Scientist: What kind of surface does this nanobody cover on its target, a BrnT family toxin from Pseudomonadota?

The target sequence: MRVHFDPAKNERNVRNRGLSFELAAEFDFETALVYVDERRDYGETRYVALGLLDGRLHVLCFTEASDGIRVISFRKANSREVSRYAKVESSR

The starting nanobody: EVQLLESGGGLVQPGGSLRLSCAASGFDIRRYSMSWVRQAPGKGPEWVSGIVPGIDKTYYADSVKGRFTISRDNSKNTLYLQMNSLRAEDTAVYYCARALFGGVRGGFDYRGQGTLVTVSS

This is the structural model for those sequences.
Amino acid sequence: MRVHFDPAKNERNVRNRGLSFELAAEFDFETALVYVDERRDYGETRYVALGLLDGRLHVLCFTEASDGIRVISFRKANSREVSRYAKVESSR
Amino acid sequence: EVQLLESGGGLVQPGGSLRLSCAASGFDIRRYSMSWVRQAPGKGPEWVSGIVPGIDKTYYADSVKGRFTISRDNSKNTLYLQMNSLRAEDTAVYYCARALFGGVRGGFDYRGQGTLVTVSS
């Protein structure tokens, strides 16, 4: 799986959050919650994944690419998202 | 209404192959994580394989890695499981499942009635 992104967006994310978009290649999709982002009509299908990177919950927004994904945004989960993840796991 | 209809099961000798199909209706399989789960007689359900939407990344239980391949045909809204090098331990009812909120190893909100695979010499 290849990880594509806008280099300028990645540089800002590293500067502001210390988090390279390249690390999306190590994101745990197997245990993540992945859903379509329906908040807007983006003209493309956007996915939101709530999942682990190095043992900590993160939020990865991405689109399909022919050989992988294109990262739109990548950040640590906030406390509400952590609680949502835990609640979904416990309500199964 | 969401429906999942499995087919392709049957009796096969050890070392043989089968291809299972799961025809989905009422939703677009591109938008959901999908899984195959099996249940052998007298045992609890065992997750077999899953596919994540968007990336189409595939995951496998250790017991089937290298022998089974999950795929989907988005134009037919159909999920597949290619099963090679079948063993007696693979005997089970196989279910296609839509994963709850994208967790391929987690729970599911829908599954079909299943298709029986019997591996016997």

Colleague: It covers a largely hydrophobic patch of strands and neighboring helical residues, with glutamates close by. The structures and binding outcomes here all come from computational prediction, with nothing measured. Numbering is sequential along each chain and follows no antibody scheme.

Scientist: Each step is compared with the parent, the best design so far. In the binder's CDR1, Arg30 only grazes target Tyr47. Is R30W predicted to bind better, worse or equivalently?

Colleague: Equivalently, so the parent stays. Trp30 rests against target Val36 and Thr45, but the added contact brings no evident benefit.

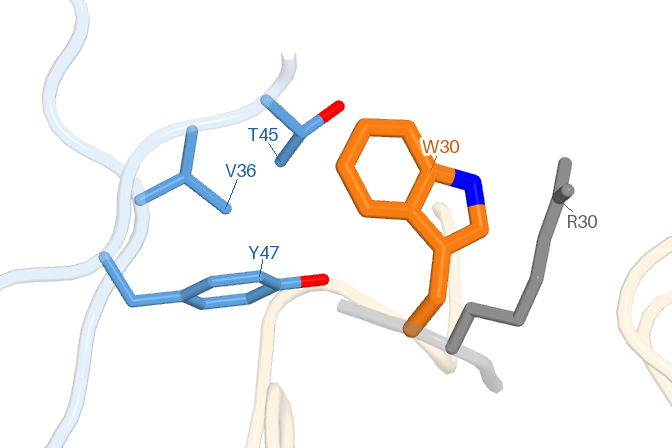
R30W beside target Val36, Thr45 and Tyr47, with the old side chain gray, the new one orange and target residues blue. Dashes in these pictures mark polar contacts in a single prediction; the text counts only contacts that most of the models share.

Scientist: In CDR2, Tyr59 lies against target Phe29 and Glu30. Is Y59N predicted to improve on the parent?

Colleague: No, it is a large step backward, with no reliable placement on the target. Asparagine is probably too small and polar to replace the ring's packing against that helix.

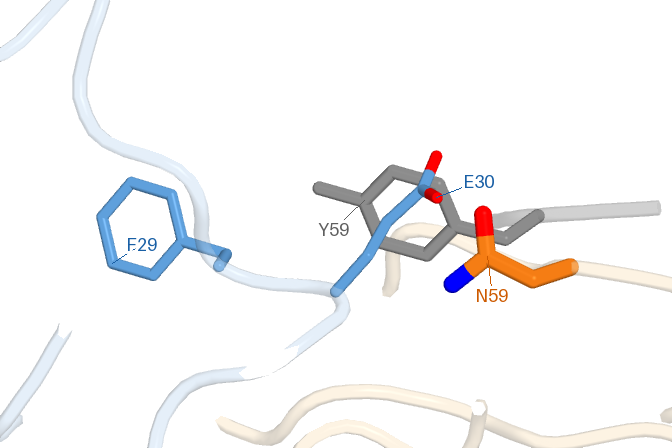
Y59N with target Phe29 and Glu30.

Scientist: Binder Gly54 lightly brushes target Tyr47, Phe62, Glu64 and Gly68. Does G54F improve predicted affinity?

Colleague: No, it drops sharply, and the binding arrangement becomes uncertain. There may be no room for a ring, or the loop may need a backbone shape that glycine adopts most easily.

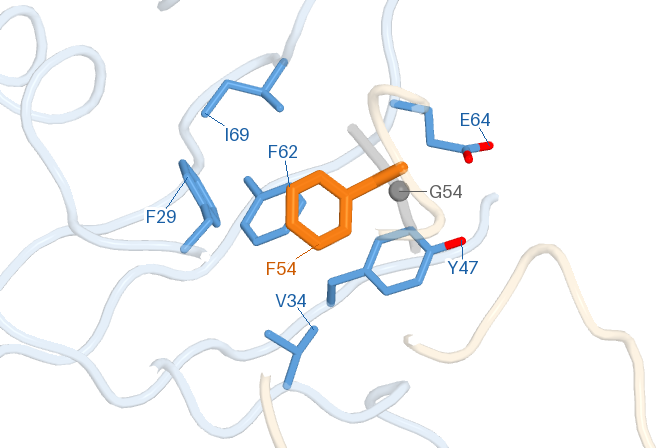
G54F among target Phe29, Val34, Tyr47, Phe62, Glu64 and Ile69.

Scientist: In CDR3, Gly107 just reaches target Arg92. Is G107D modelled as a weaker or stronger partner?

Colleague: Weaker, it appears. No dependable complex emerges to show a salt bridge with that arginine. Losing glycine's flexibility may cost more than the charge offers.

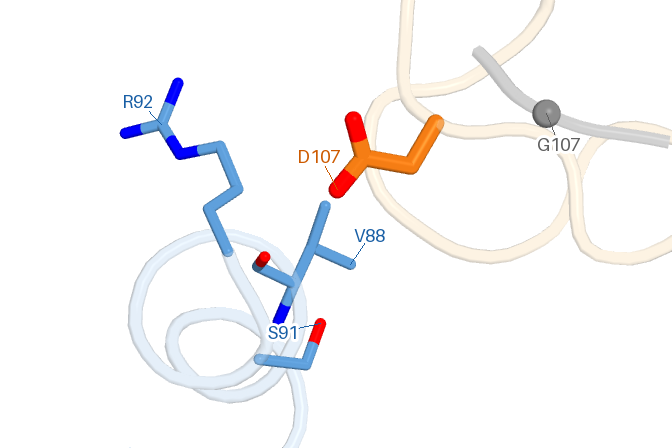
G107D near target Val88, Ser91 and Arg92.

Scientist: Binder Arg105 lies along target Glu30 and forms a salt bridge with it. Is R105V a better, worse or equivalent binder in the prediction?

Colleague: Far worse, with no convincing position on the target. Valine has neither the reach nor the charge, which suggests that this pairing anchors CDR3.

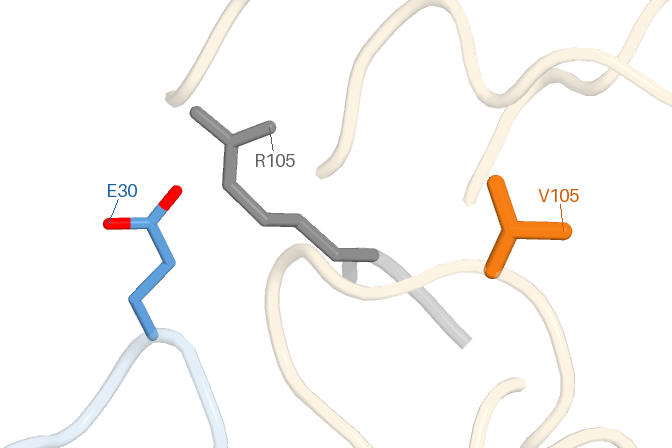
R105V with target Glu30.

Scientist: Next come P53Y, F101W and G106Q together. Binder Pro53 meets target Val34 and Tyr47, binder Phe101 meets target Val88, and binder Gly106 skims target Arg92. Is an improvement predicted?

Colleague: No, a large setback, and the new contacts cannot be trusted. Every mutation adds bulk, so crowding is plausible, but none can be singled out.

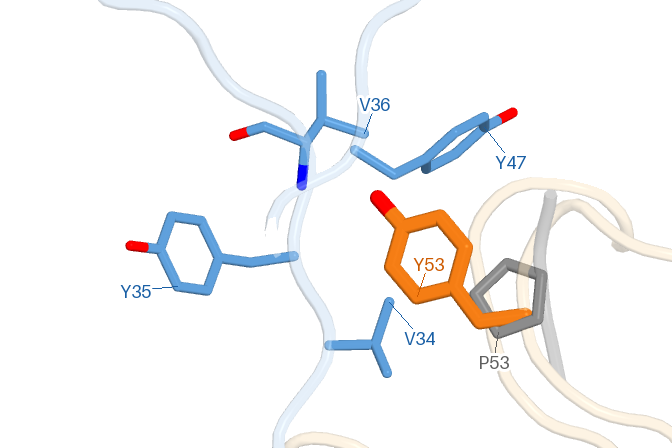
P53Y with target Val34, Tyr35, Val36 and Tyr47.

Scientist: Binder Ile55 nestles among target Met1, Phe29, Phe62 and Ile69. Does I55K raise the expected affinity?

Colleague: No, it falls steeply, and the nanobody has no reliable bound position. Burying a charge in this hydrophobic pocket is probably too costly.

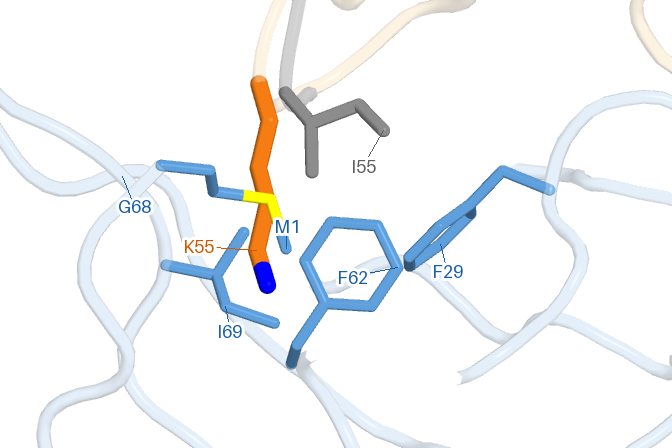
I55K laid onto the parent's pose, with target Met1, Phe29, Phe62, Gly68 and Ile69.

Scientist: Now take R30F, P53A and G54F. Binder Arg30 grazes target Tyr47, binder Pro53 rests on target Val34 and Tyr47, and binder Gly54 brushes the area around target Phe62. Is the predicted partner weaker or stronger?

Colleague: Much weaker, it appears, with no clear way of sitting on the target. G54F is already damaging alone and could account for the loss, so this says little about the other two mutations.

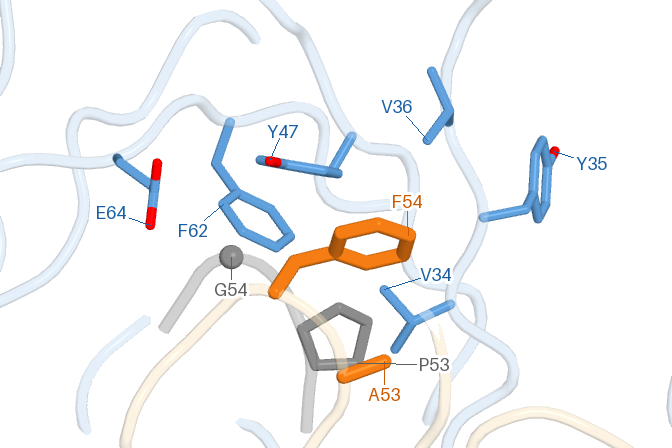
G54F and P53A with target Val34, Tyr35, Val36, Tyr47, Phe62 and Glu64.

Scientist: I55V replaces the CDR2 isoleucine in the pocket of target Met1, Phe29, Phe62 and Ile69. Is predicted binding better, worse or equivalent?

Colleague: Far better, and this variant becomes the parent. Val55 contacts target Met1, Phe29 and Ile69. Binder Lys57 now meets target Met1 and Phe29, and the backbone of binder Arg30 hydrogen-bonds to target Tyr47. A smaller side chain that stays hydrophobic may let the loops settle closer.

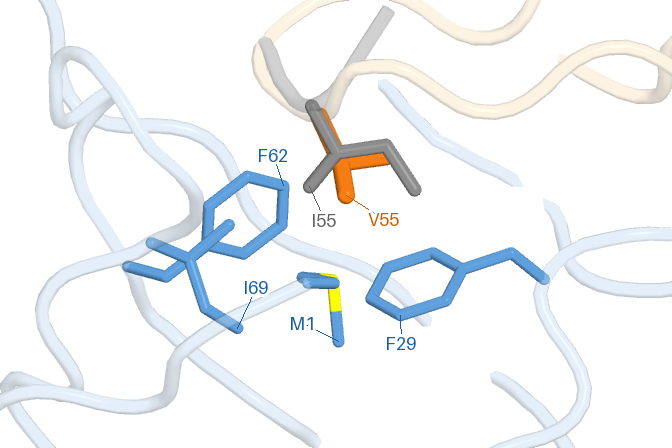
I55V with target Met1, Phe29, Phe62 and Ile69.

Scientist: K57M replaces that CDR2 lysine lying against target Met1 and Phe29. Is it expected to improve on the new parent?

Colleague: No, it is a step backward. Met57 keeps only target Phe29. Elsewhere, a backbone hydrogen bond between binder Gly102 and target Val34 disappears, as does the packing of binder Arg105 against target Glu30. The swap may shift the nanobody enough to disturb CDR3.

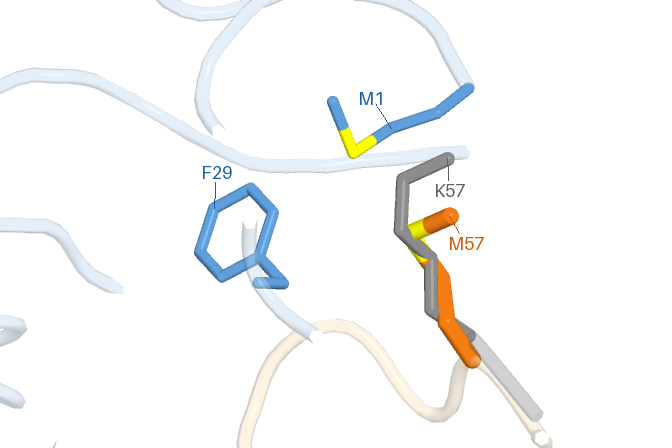
K57M with target Met1 and Phe29.

Scientist: In CDR1, Arg31 leans on target Val36 and makes a salt bridge with target Glu38. Does R31F improve the computed affinity?

Colleague: No, it drops. Phe31 covers target Val36, Thr45 and Tyr47, but the salt bridge is gone. So are the hydrogen bonds from binder Arg30 to target Tyr47 and from binder Tyr59 to the backbone of target Glu30, while binder Phe101 trades target Val88 for Tyr35. In this parent, the extra packing seems not to repay the lost polar contacts.

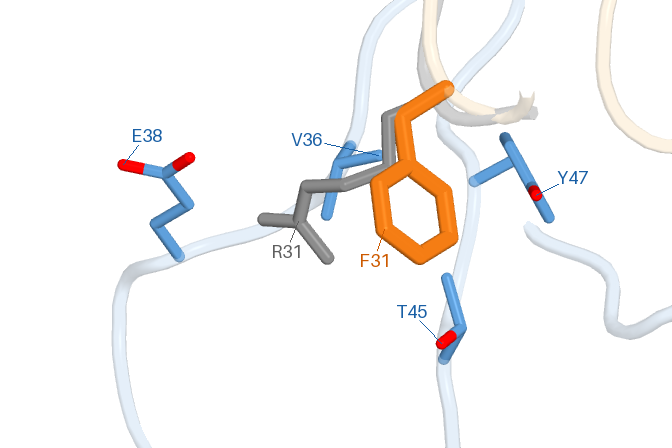
R31F with target Val36, Glu38, Thr45 and Tyr47.

Scientist: In CDR2, Val52 sits against target Phe29 and Val34. Is V52L a weaker or stronger partner in the prediction?

Colleague: Much weaker, it appears. Leu52 touches the same residues, but the backbone of binder Arg30 loses its hydrogen bond to target Tyr47. The longer side chain may wedge the surfaces apart, though the contacts hardly explain so large a loss.

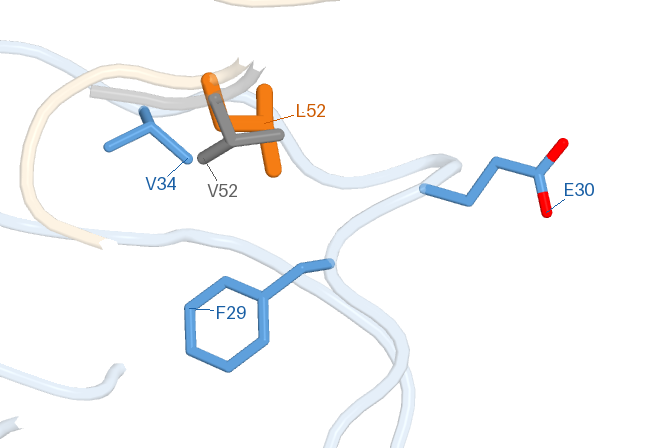
V52L with target Phe29, Glu30 and Val34.

Scientist: Consider R31F, M34T and K57M together. Binder Arg31 engages target Val36 and Glu38, Met34 in CDR1 has no lasting target contact, and binder Lys57 meets target Met1 and Phe29. Is modelled binding better, worse or equivalent?

Colleague: Better, and all three join the parent. Phe31 rests on target Val36 and Thr45, Thr34 still has no consistent contact, and Met57 only skims target Met1 and Phe29. As with R31F alone, binder Phe101 moves from target Val88 to Tyr35, and binder Arg30 and Tyr59 lose their hydrogen bonds. R31F and K57M each hurt separately, so their effects depend on context. M34T might reshape the support under CDR1, but no variant isolates it, and the contacts do not explain the gain.

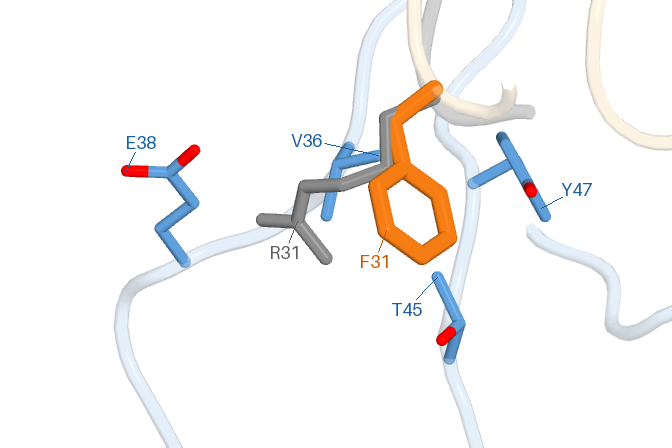
R31F with target Val36, Glu38, Thr45 and Tyr47.

Scientist: F31R, V55I and F101N come as a set. Binder Phe31 touches target Val36 and Thr45, binder Val55 fills its pocket, now including target Phe62, and binder Phe101 lies on target Tyr35. Is an improvement predicted?

Colleague: No, a step backward. Arg31 meets target Val36 and regains the salt bridge to Glu38, and Ile55 contacts the same pocket, but Asn101 only brushes target Leu33 and Tyr35. Lost aromatic packing and the return of the larger isoleucine could both contribute, and their shares cannot be separated.

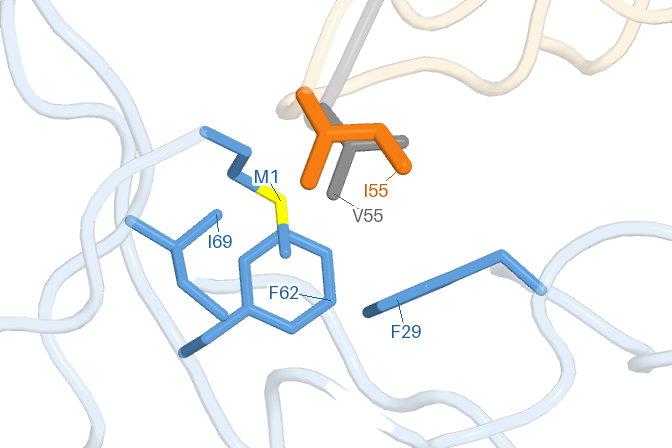
V55I with target Met1, Phe29, Phe62 and Ile69.

Scientist: In CDR2, Pro53 presses against target Val34 and Tyr47. Does P53A on its own improve the expected affinity?

Colleague: No, it drops. Ala53 keeps target Tyr47 but loses target Val34, which also loses its backbone hydrogen bond with binder Gly102. Proline's ring probably supplies both packing and a well-set turn.

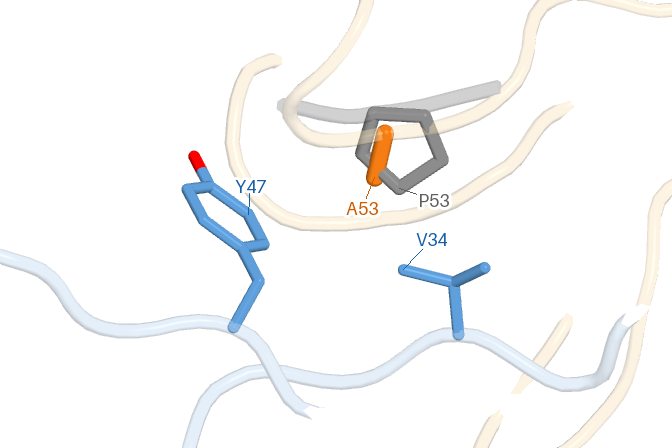
P53A with target Val34 and Tyr47.

Scientist: Tyr32 in CDR1 makes no persistent contact with the target. Is Y32T predicted to be a weaker or stronger partner?

Colleague: Stronger, it appears, and it becomes the parent. Thr32 makes no persistent contact either, so the interface gives no direct explanation. A smaller residue might let the neighboring loops arrange themselves more favorably.

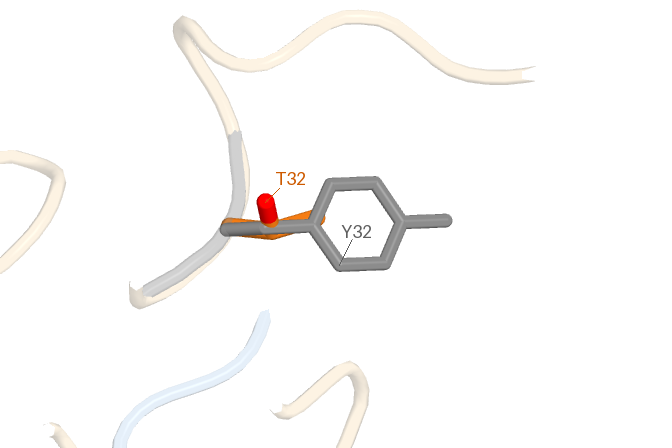
Y32T, with no target residue close enough to be drawn.

Scientist: Next are S33G, G54L and V104Q, all at lightly touching positions. Binder Ser33 is by target Val34, binder Gly54 by target Tyr47, Phe62 and Glu64, and binder Val104 by target Glu30 and Ala32. Is computed binding better, worse or equivalent?

Colleague: Far worse, and no trustworthy complex emerges. Bulk at position 54 is a likely cause, given G54F, although the mutations in CDR1 and CDR3 may also matter.

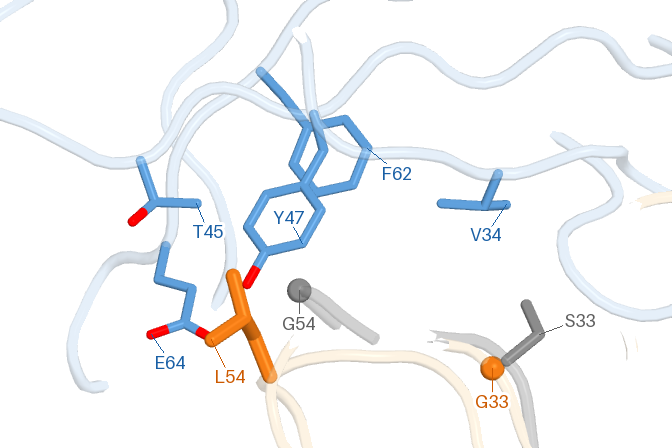
G54L and S33G laid onto the parent's pose, with target Val34, Thr45, Tyr47, Phe62 and Glu64.

Scientist: In CDR2, Asp56 puts its negative charge near that of target Glu64. Is D56N predicted to improve on the parent?

Colleague: No, they are roughly equal, and Asp56 stays. Asn56 replaces the like-charge pairing with a hydrogen bond to target Glu64. That looks favorable, but water may screen the repulsion and compete for the bond, leaving little net difference.

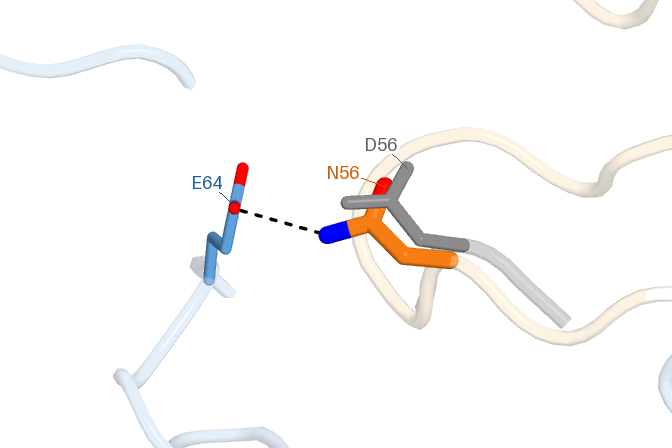
D56N with target Glu64.

Scientist: Take R30L, F31R and G54F together. Binder Arg30 grazes target Tyr47, binder Phe31 rests on target Val36 and Thr45, and binder Gly54 skims target Tyr47, Phe62 and Glu64. Is the modelled partner weaker or stronger?

Colleague: Much weaker, it appears, and its placement is uncertain. The mutations cannot be separated here, but every variant with a large residue at position 54 fares badly.

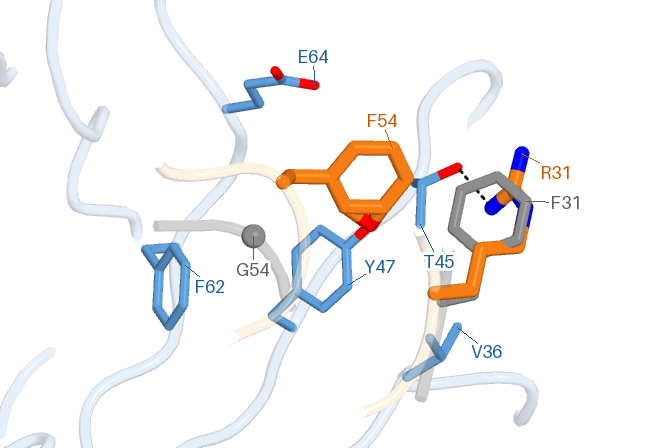
G54F and F31R with target Val36, Thr45, Tyr47, Phe62 and Glu64.

Scientist: Which design comes out best overall?

Colleague: The one carrying R31F, Y32T, M34T, I55V and K57M. It is predicted to bind far better than the starting nanobody, and its interface is modelled with confidence.

The final sequence: EVQLLESGGGLVQPGGSLRLSCAASGFDIRFTSTSWVRQAPGKGPEWVSGIVPGVDMTYYADSVKGRFTISRDNSKNTLYLQMNSLRAEDTAVYYCARALFGGVRGGFDYRGQGTLVTVSS

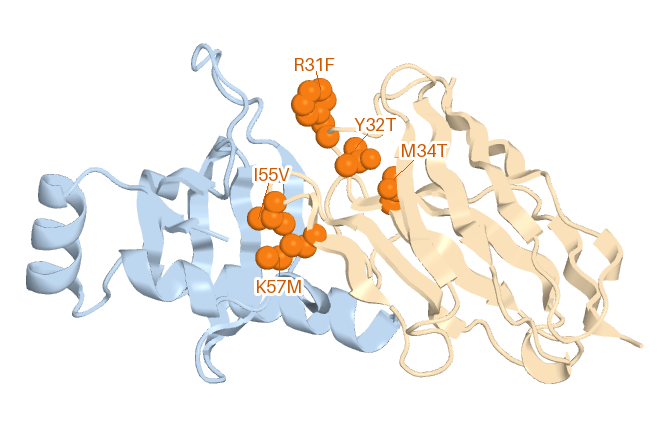
The whole final complex, with the target pale blue, the binder pale orange and the side chains that differ from the start as orange spheres.

Scientist: So what does this target want from a binder?

Colleague: The predictions favor a compact, hydrophobic CDR2. Binder Val55 fits among target Met1, Phe29, Phe62 and Ile69, binder Val52 meets target Phe29 and Val34, and binder Pro53 meets target Val34 and Tyr47. Around that core, they favor an aromatic Tyr59 against target Phe29 and Glu30, and a long, positive Arg105 paired with target Glu30, even though the like charge of target Arg92 is close.

In the best design, binder Gly102 also makes a backbone hydrogen bond with target Val34, and binder Phe101 lies on target Tyr35. Binder Phe31, on target Val36 and Thr45, and binder Met57, on target Met1, are favored only as part of the combination with M34T. Away from the contact surface, threonine is preferred to tyrosine at binder position 32.

The predictions argue against bulk at binder position 54, leucine at 52, lysine at 55, aspartate at 107, and trimming Pro53, Tyr59 or Arg105. A close fit seems to count for more here than a bigger side chain or an extra contact at the edge.